The target is a helix-turn-helix transcriptional regulator from Bacillota.

Target sequence: MTIKKAISQRILQLCQENNITINKLSTISGITQSTLNDIVYGKSKNPTIKTIYYICFGLKIDMKDFFDSEFFQDITDND

Starting nanobody sequence: EVQLLESGGGEVQPGGSLRLSCAASGFTLSDSIMSWYRQAPGKQREWVSTITSDGGTIYAESVKGRFTISRDNAKNTLYLQMSSLRAEDTAVYYCAKWDQNYYNSDVDDGYYWGQGTLVTVKP

Computed backbone of the complex, before any changes:
């Protein structure tokens, strides 16, 4: 799994576990709906650390917890 | 028009298996993020599993290792293979399509929902 895809799937998983839409995530994180949608559908470049920090802030989790997932266990970089 | 039609629910003994189906129309299933949700009586709707457009699968911790999400793109049909069923799995199961056009605000919480299919695991 690429790092881009792992980030996308982690954000989607966290949204679904918390019953959060992209619209709501945009509101609580301050990231635009179009940016978040591009990340979730894998259309975006690798998001910045700052973007991930704001998503985590909105979701009320630590960045450590964001990366504490099996999605990040076996990364291949082929972007 | 997006339509989702679940089937395959029924009564089963503990430890048993069922396969749920969701026939999709009005869109190409393989272009979409598709999910299963469930709702037990008196509880909030709970996420179960998701398959992404590129075939990635993710599971709620409560079903990981017991449930498998899959799809048949030729039939435009989503599946949930459930095994090692427990009483706690008793719920109405819903097929859901993620609305990639978030300006379509007539969808509930950003999903198009099916009508649901009941799964009962006998005590």
């Amino acid at each position: 799994m690429t790092i881009k895809k792992a980030i996308s799937q982690r954000i989607l998983q966290l949204c679904q576990e918390n019953n959060i839409t992209i619209n709501k995530l945009s509101t609580i994180s301050g990231i635009t709906q179009s940016t978040l949608n591009d990340i979730v559908y894998g259309k975006s470049k690798n998001p910045t650390i700052k973007t991930i920090y704001y998503i985590c802030f909105g979701l009320k989790i630590d960045m450590k917890d964001f990366f504490d997932s099996e999605f990040f266990q076996d990364i291949t970089d082929n972007d | 028009e997006v339509q989702l039609l679940e089937s395959g629910g029924g009564e089963v003994q503990p430890g048993g298996s069922l396969r749920l189906s969701c026939a999709a129309s009005g869109f190409t299933l393989s272009d979409s993020i598709m999910s299963w949700y469930r709702q037990a009586p008196g509880k909030q709707r709970e996420w179960v599993s998701t398959i992404t457009s590129d075939g990635g699968t993710i599971y709620a911790e409560s079903v990981k290792g017991r449930f498998t999400i899959s799809r048949d793109n030729a039939k435009n049909t989503l599946y949930l293979q459930m095994s090692s069923l427990r009483a706690e799995d008793t719920a109405v199961y819903y097929c859901a399509k993620w609305d990639q056009n978030y300006y379509n605000s007539d969808v509930d919480d950003g999903y198009y929902w099916g009508q649901g299919t009941l799964v009962t695991v006998k005590p």

All structures and outcomes here are computed predictions, not experimental measurements.

## Trial 1

Q: Is the nanobody predicted to bind better with Thr52→Ala and Tyr59→Phe?

A: No, it is predicted to be worse, so the starting design remains the baseline. Both original CDR2 residues make only glancing contact, Thr52 with target Lys5, Gln9 and Leu12, and Tyr59 with target Gln13. The variant has no reliable pose, and neither substitution can be singled out.

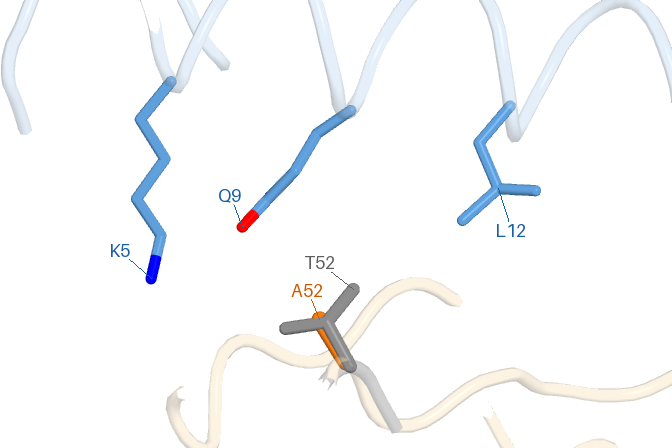
Thr52→Ala is overlaid on the earlier pose near target Lys5, Gln9 and Leu12 (old side chain gray, new orange, target blue). Here and below, any dashes link polar atoms that lie close in one sampled model; the text follows the consensus of the predictions, so the two can differ.

## Trial 2

Q: How does the Gln100→Phe variant bind compared with the baseline?

A: It is predicted to bind more weakly. Gln100 in CDR3 rests against target Tyr41. Although two aromatic rings can stack, phenylalanine here leaves the binder's placement uncertain.

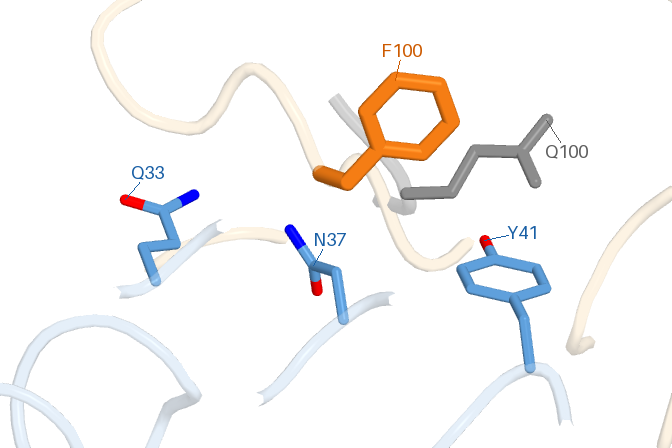
Gln100→Phe is shown with target Gln33, Asn37 and Tyr41.

## Trial 3

Q: Does Trp98→Met damage binding?

A: It doesn't; predicted binding improves greatly, and this becomes the baseline. In CDR3, tryptophan contacts target Leu12, Ile22 and Tyr41, whereas methionine keeps only Ile22. A slim, flexible side chain may fit this hydrophobic patch with less strain than a bulky ring.

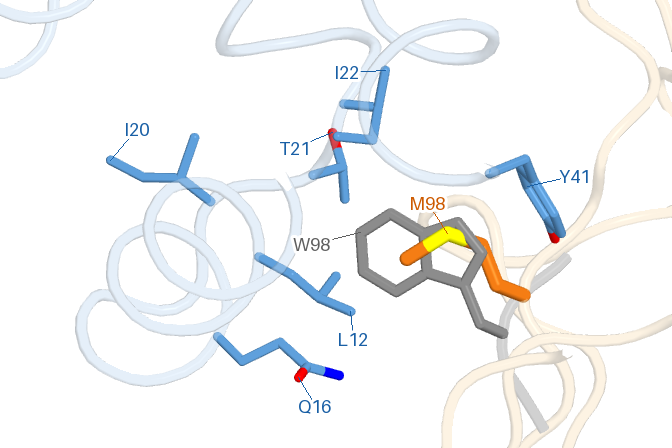
Trp98→Met is shown with target residues including Leu12, Ile22 and Tyr41.

## Trial 4

Q: With Met98 in place, what does Gln100→Phe do to binding?

A: Predicted binding is greatly reduced. Glutamine still lies against target Tyr41, and replacing it again gives no dependable pose. The site may suit a flexible, polar side chain better than a rigid ring.

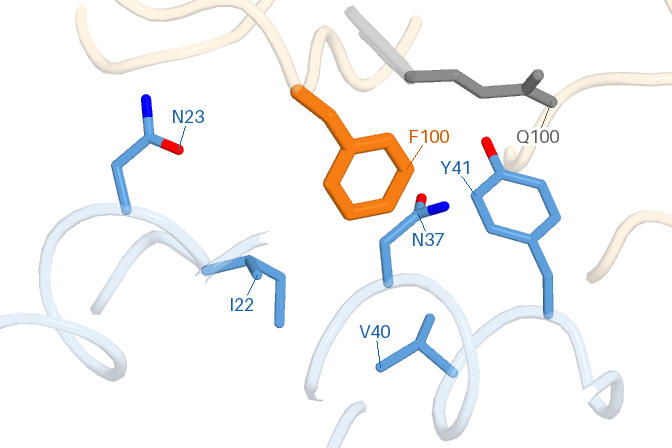
Gln100→Phe is shown with target residues including Asn37, Val40 and Tyr41.

## Trial 5

Q: Is the Ile33→Leu variant predicted to be the better binder?

A: No, it is predicted to be far worse. Ile33 in CDR1 nestles against target Leu12, Val40 and Tyr41, while the variant cannot be placed reliably. Leucine matches it in size and is also hydrophobic, so branching probably matters.

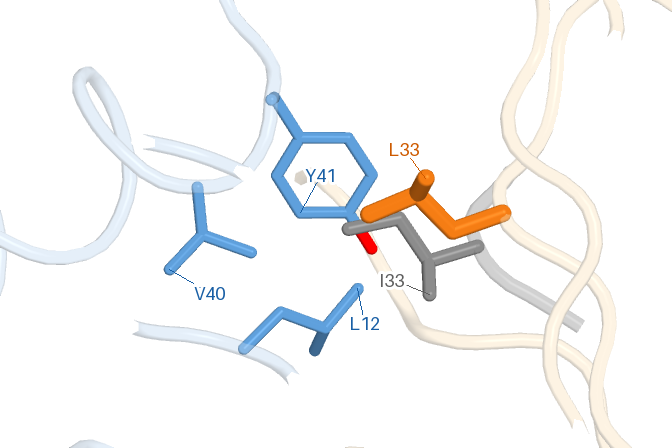
Ile33→Leu is shown with target Leu12, Val40 and Tyr41.

## Trial 6

Q: How does binding with Ser32→Arg and Tyr111→Ile compare with the baseline?

A: It is predicted to be much weaker, with no settled pose. Ser32 in CDR1 grazes target Tyr41, and Tyr111 in CDR3 hydrogen-bonds to target Gln16. Isoleucine's side chain cannot make that bond, though the bulky arginine could also be responsible.

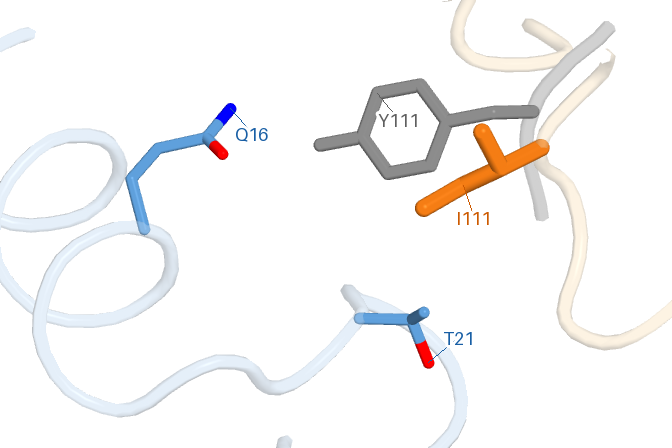
Tyr111→Ile is shown with target Gln16 and Thr21.

## Trial 7

Q: Do Asp31→Tyr and Asp54→Gln damage binding?

A: They do; predicted binding suffers badly. Asp31 in CDR1 brushes target Tyr41, while Asp54 in CDR2 forms a salt bridge with target Lys5. Neutral glutamine cannot keep that charge pairing, but with paired substitutions and no trustworthy pose, the cause is unresolved.

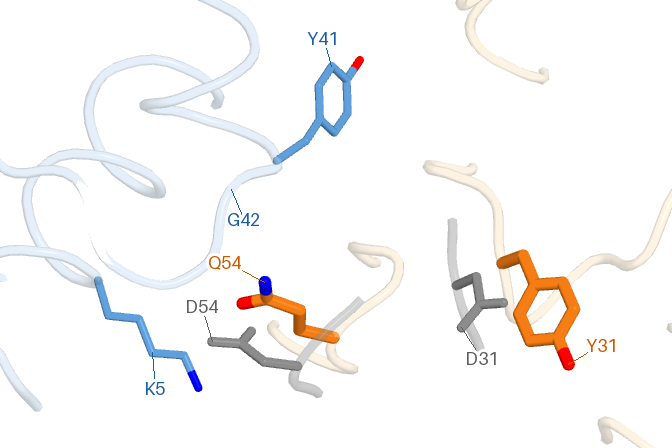
Asp54→Gln and Asp31→Tyr are shown with target Lys5, Tyr41 and Gly42.

## Trial 8

Q: What is the consequence of Asp109→Phe for binding?

A: Predicted binding is reduced. Either side chain at this CDR3 position only skims target Thr21, so the contacts do not explain the decline.

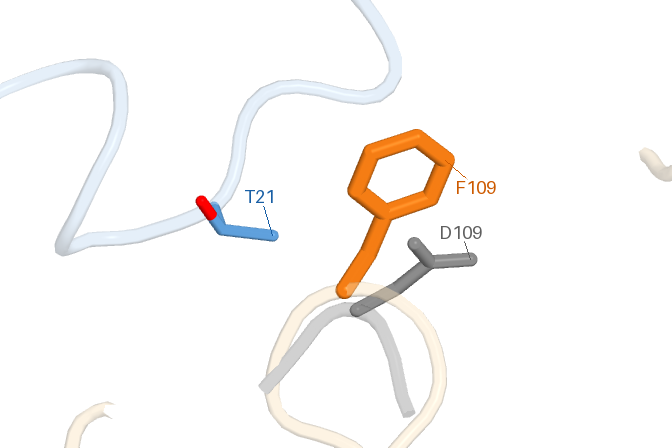
Asp109→Phe is shown with target Thr21.

## Trial 9

Q: Is the Tyr102→Arg variant predicted to bind better?

A: No, it is predicted to be worse. Tyr102 in CDR3 lightly touches target Asn23 and Gln33, and arginine keeps only the faint Gln33 contact. Binder Ile33 also loses its packing against target Val40, so the cost may be indirect.

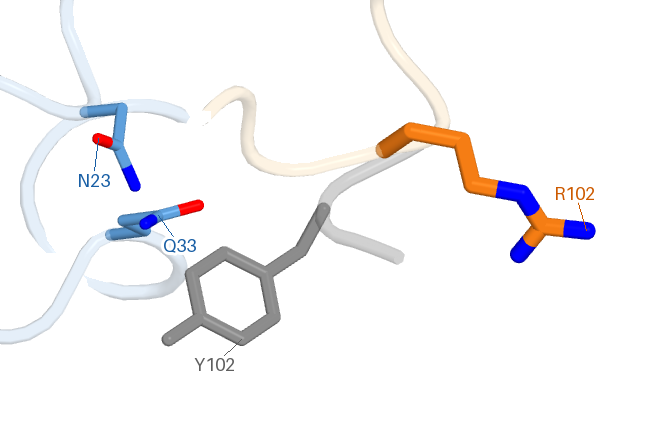
Tyr102→Arg is shown with target Asn23 and Gln33.

## Trial 10

Q: How does the Ser35→Asp variant bind relative to the baseline?

A: It is expected to bind far more weakly. Ser35 in CDR1 hydrogen-bonds to target Gln16, as do binder Trp47, Thr50 and Tyr111. The variant finds no convincing pose, perhaps because a larger, charged group disrupts this network.

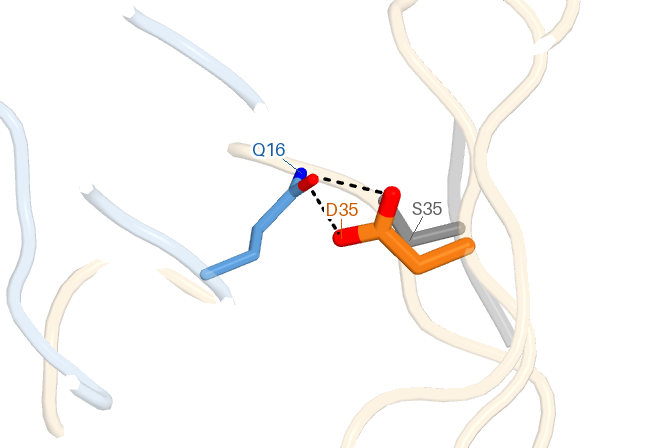
Ser35→Asp is shown with target Gln16.

## Trial 11

Q: Does Met98→Leu harm binding?

A: It does; modelled binding suffers. Leucine trades methionine's contact with target Ile22 for packing and a backbone hydrogen bond with target Tyr41. Since tryptophan reaches Ile22 yet also trails methionine, an unbranched, flexible shape may matter more than any one contact.

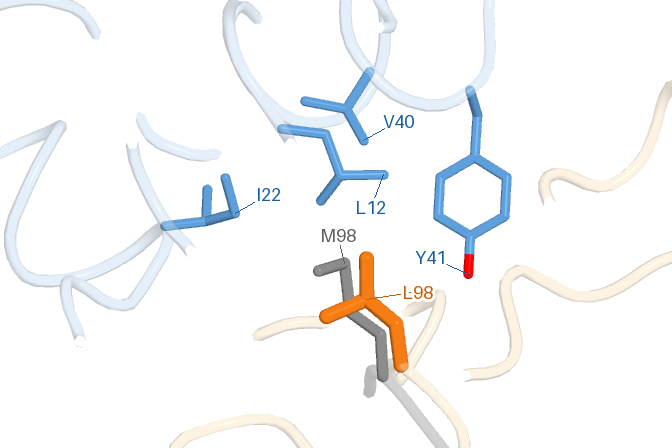
Met98→Leu is shown with target Leu12, Ile22, Val40 and Tyr41.

## Trial 12

Q: What does Ser53→Leu do to binding?

A: Predicted binding falls sharply. Ser53 in CDR2 scarcely meets target Tyr41, whereas leucine packs against it. The added contact does not explain the loss, though the extra bulk may strain the loop.

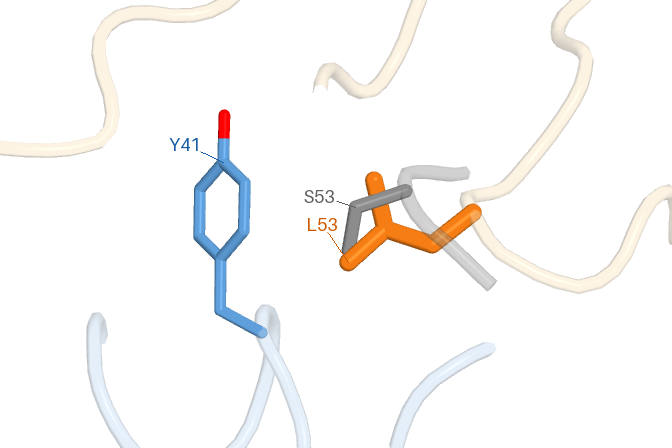
Ser53→Leu is shown with target Tyr41.

## Trial 13

Q: Are Gln100→Phe and Tyr102→Ser together predicted to make a better binder?

A: No, the prediction is far worse. Binder Gln100 leans on target Tyr41 and binder Tyr102 grazes target Asn23 and Gln33, but the variant's pose is uncertain. Gln100→Phe alone already causes a large drop, and serine does not rescue it.

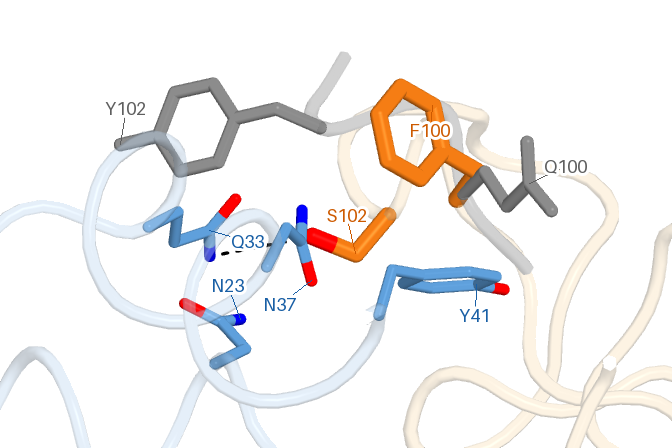
Gln100→Phe and Tyr102→Ser are shown with target Asn23, Gln33, Asn37 and Tyr41.

## Trial 14

Q: How does the Asp54→Ser variant compare with the baseline?

A: It is predicted to bind much more weakly and lacks a reliable pose. Aspartate offers target Lys5 both packing and a salt bridge. Small, neutral serine probably gives these up without supplying anything in return.

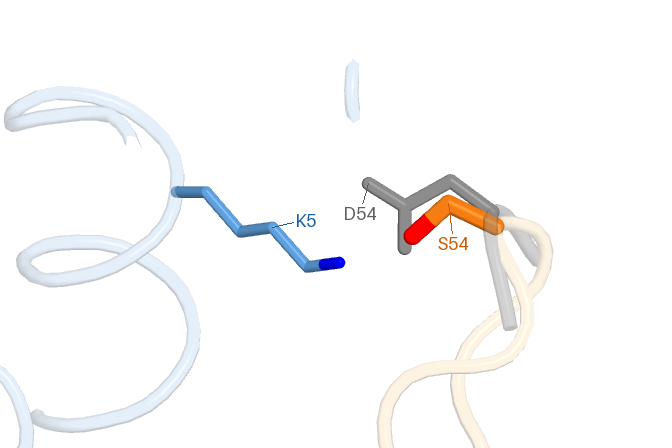
Asp54→Ser is shown with target Lys5.

## Trial 15

Q: Does Asn104→Ser damage binding?

A: It doesn't; predicted binding improves, and Ser104 joins Met98 in the baseline. Asn104 in CDR3 has no lasting target contact, while serine makes a backbone hydrogen bond to target Thr21. The smaller side chain may let the loop settle closer.

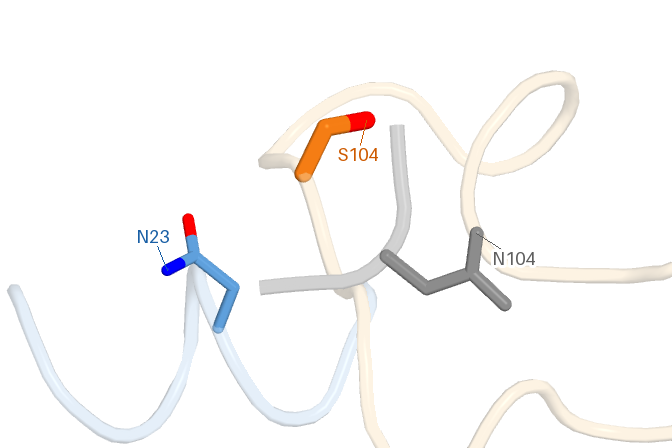
Asn104→Ser is shown near target Asn23, with the old binder overlaid on the new pose.

## Trial 16

Q: What is the combined effect of Asp54→Tyr and Tyr102→Thr?

A: Predicted binding is enhanced, and both enter the baseline. Beforehand, Asp54 only packs against target Lys5, without its earlier salt bridge, and Tyr102 has no steady contact. Tyr54 spreads across target Lys5, Ser8, Gln9, Tyr41 and Gly42 and hydrogen-bonds to Ser8, while Thr102 makes a backbone hydrogen bond to target Gln33.

Binder Ser53 gains a hydrogen bond to the backbone of target Tyr41. Target Gln33 also gains one from the backbone of binder Gln100, but loses its packing with binder Tyr103. The new ring's broad coverage plausibly helps, though neither substitution is tested alone.

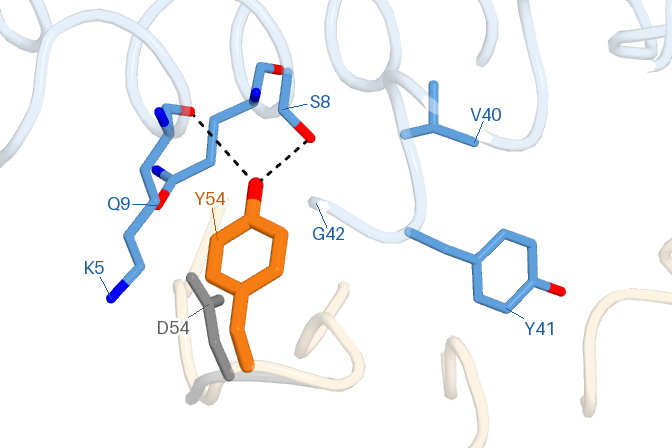
Asp54→Tyr is shown with target residues including Lys5, Ser8, Gln9 and Tyr41.

## Trial 17

Q: Is the Asp31→Gln variant predicted to be the better binder?

A: No, it is predicted to be comparable, and the baseline keeps Asp31. Both residues merely brush target Tyr41, suggesting that this CDR1 charge matters little.

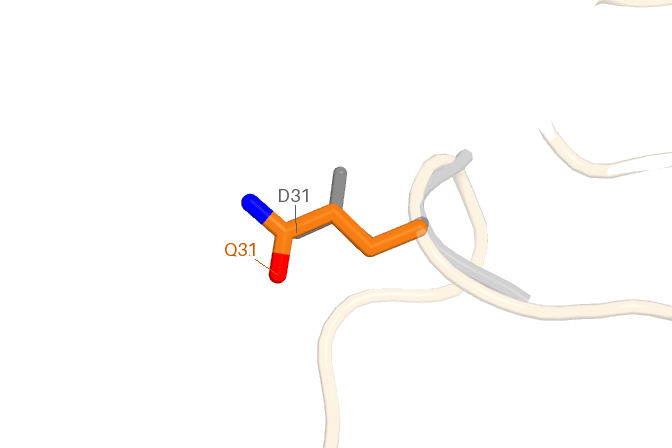
Asp31→Gln is shown with no target residue close enough to draw.

## Trial 18

Q: How does binding with Ile33→Val and Ile58→Val compare with the baseline?

A: It is predicted to be weaker, so neither is kept. Val33 loses contact with target Val40, and Val58 in CDR2 loses target Gln9 and Leu12 while retaining Gln13 and Phe71. Binder Ser53 also loses its hydrogen bond. In exchange, binder Thr57 gains a backbone hydrogen bond to target Gln9, and binder Met98 reaches target Tyr41. Shorter side chains probably loosen the packing, though their separate effects are unknown.

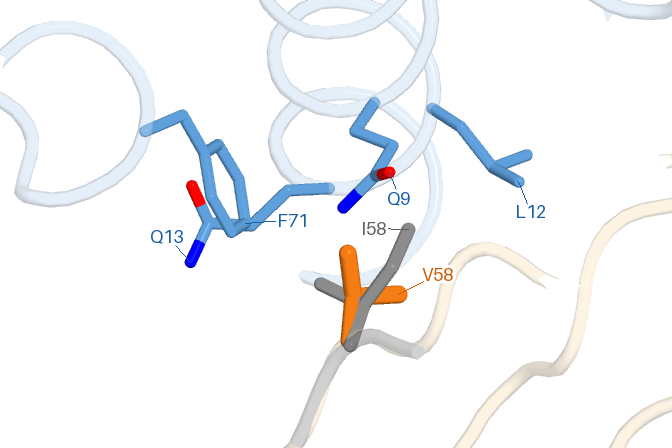
Ile58→Val is shown with target Gln9, Leu12, Gln13 and Phe71.

## What the predictions favor

The best design carries Trp98→Met, Asn104→Ser, Asp54→Tyr and Tyr102→Thr. Its interface is confidently modelled, and it is predicted to bind far better than the start.

Final sequence: EVQLLESGGGEVQPGGSLRLSCAASGFTLSDSIMSWYRQAPGKQREWVSTITSYGGTIYAESVKGRFTISRDNAKNTLYLQMSSLRAEDTAVYYCAKMDQNTYSSDVDDGYYWGQGTLVTVKP

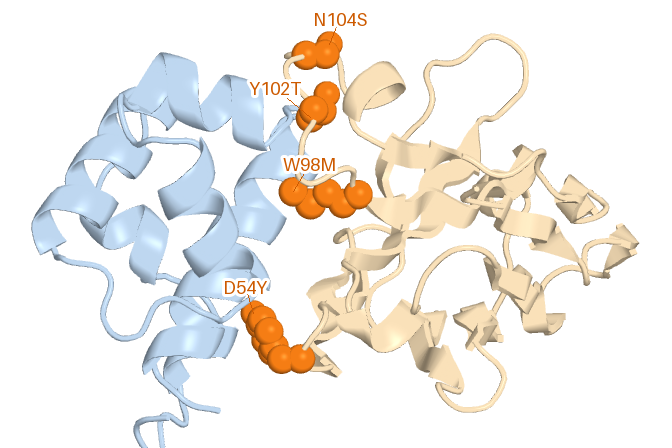
The final complex shows the target in pale blue, the binder in pale orange and side chains changed from the start as orange spheres.

The predictions favor a precise fit around target Leu12, Ile22, Val40 and Tyr41, supplied by isoleucines at binder positions 33 and 58 and flexible methionine at 98. Target Gln16 is served by neutral hydrogen-bonding partners, binder Ser35, Trp47, Thr50 and Tyr111, while target Glu70 pairs with framework Lys64.

In CDR2, they favor small Ser53 beside aromatic Tyr54, the latter tested only alongside Thr102. In CDR3, they favor polar Gln100, Thr102 and Ser104, whose backbones hydrogen-bond to the target.

They argue against giving the binder leucine at 33 or 53, aspartate at 35, serine at 54, tryptophan or leucine at 98, phenylalanine at 100 or 109, arginine at 102, or valines at both 33 and 58. Extra hydrophobic bulk seems useful only where its shape fits.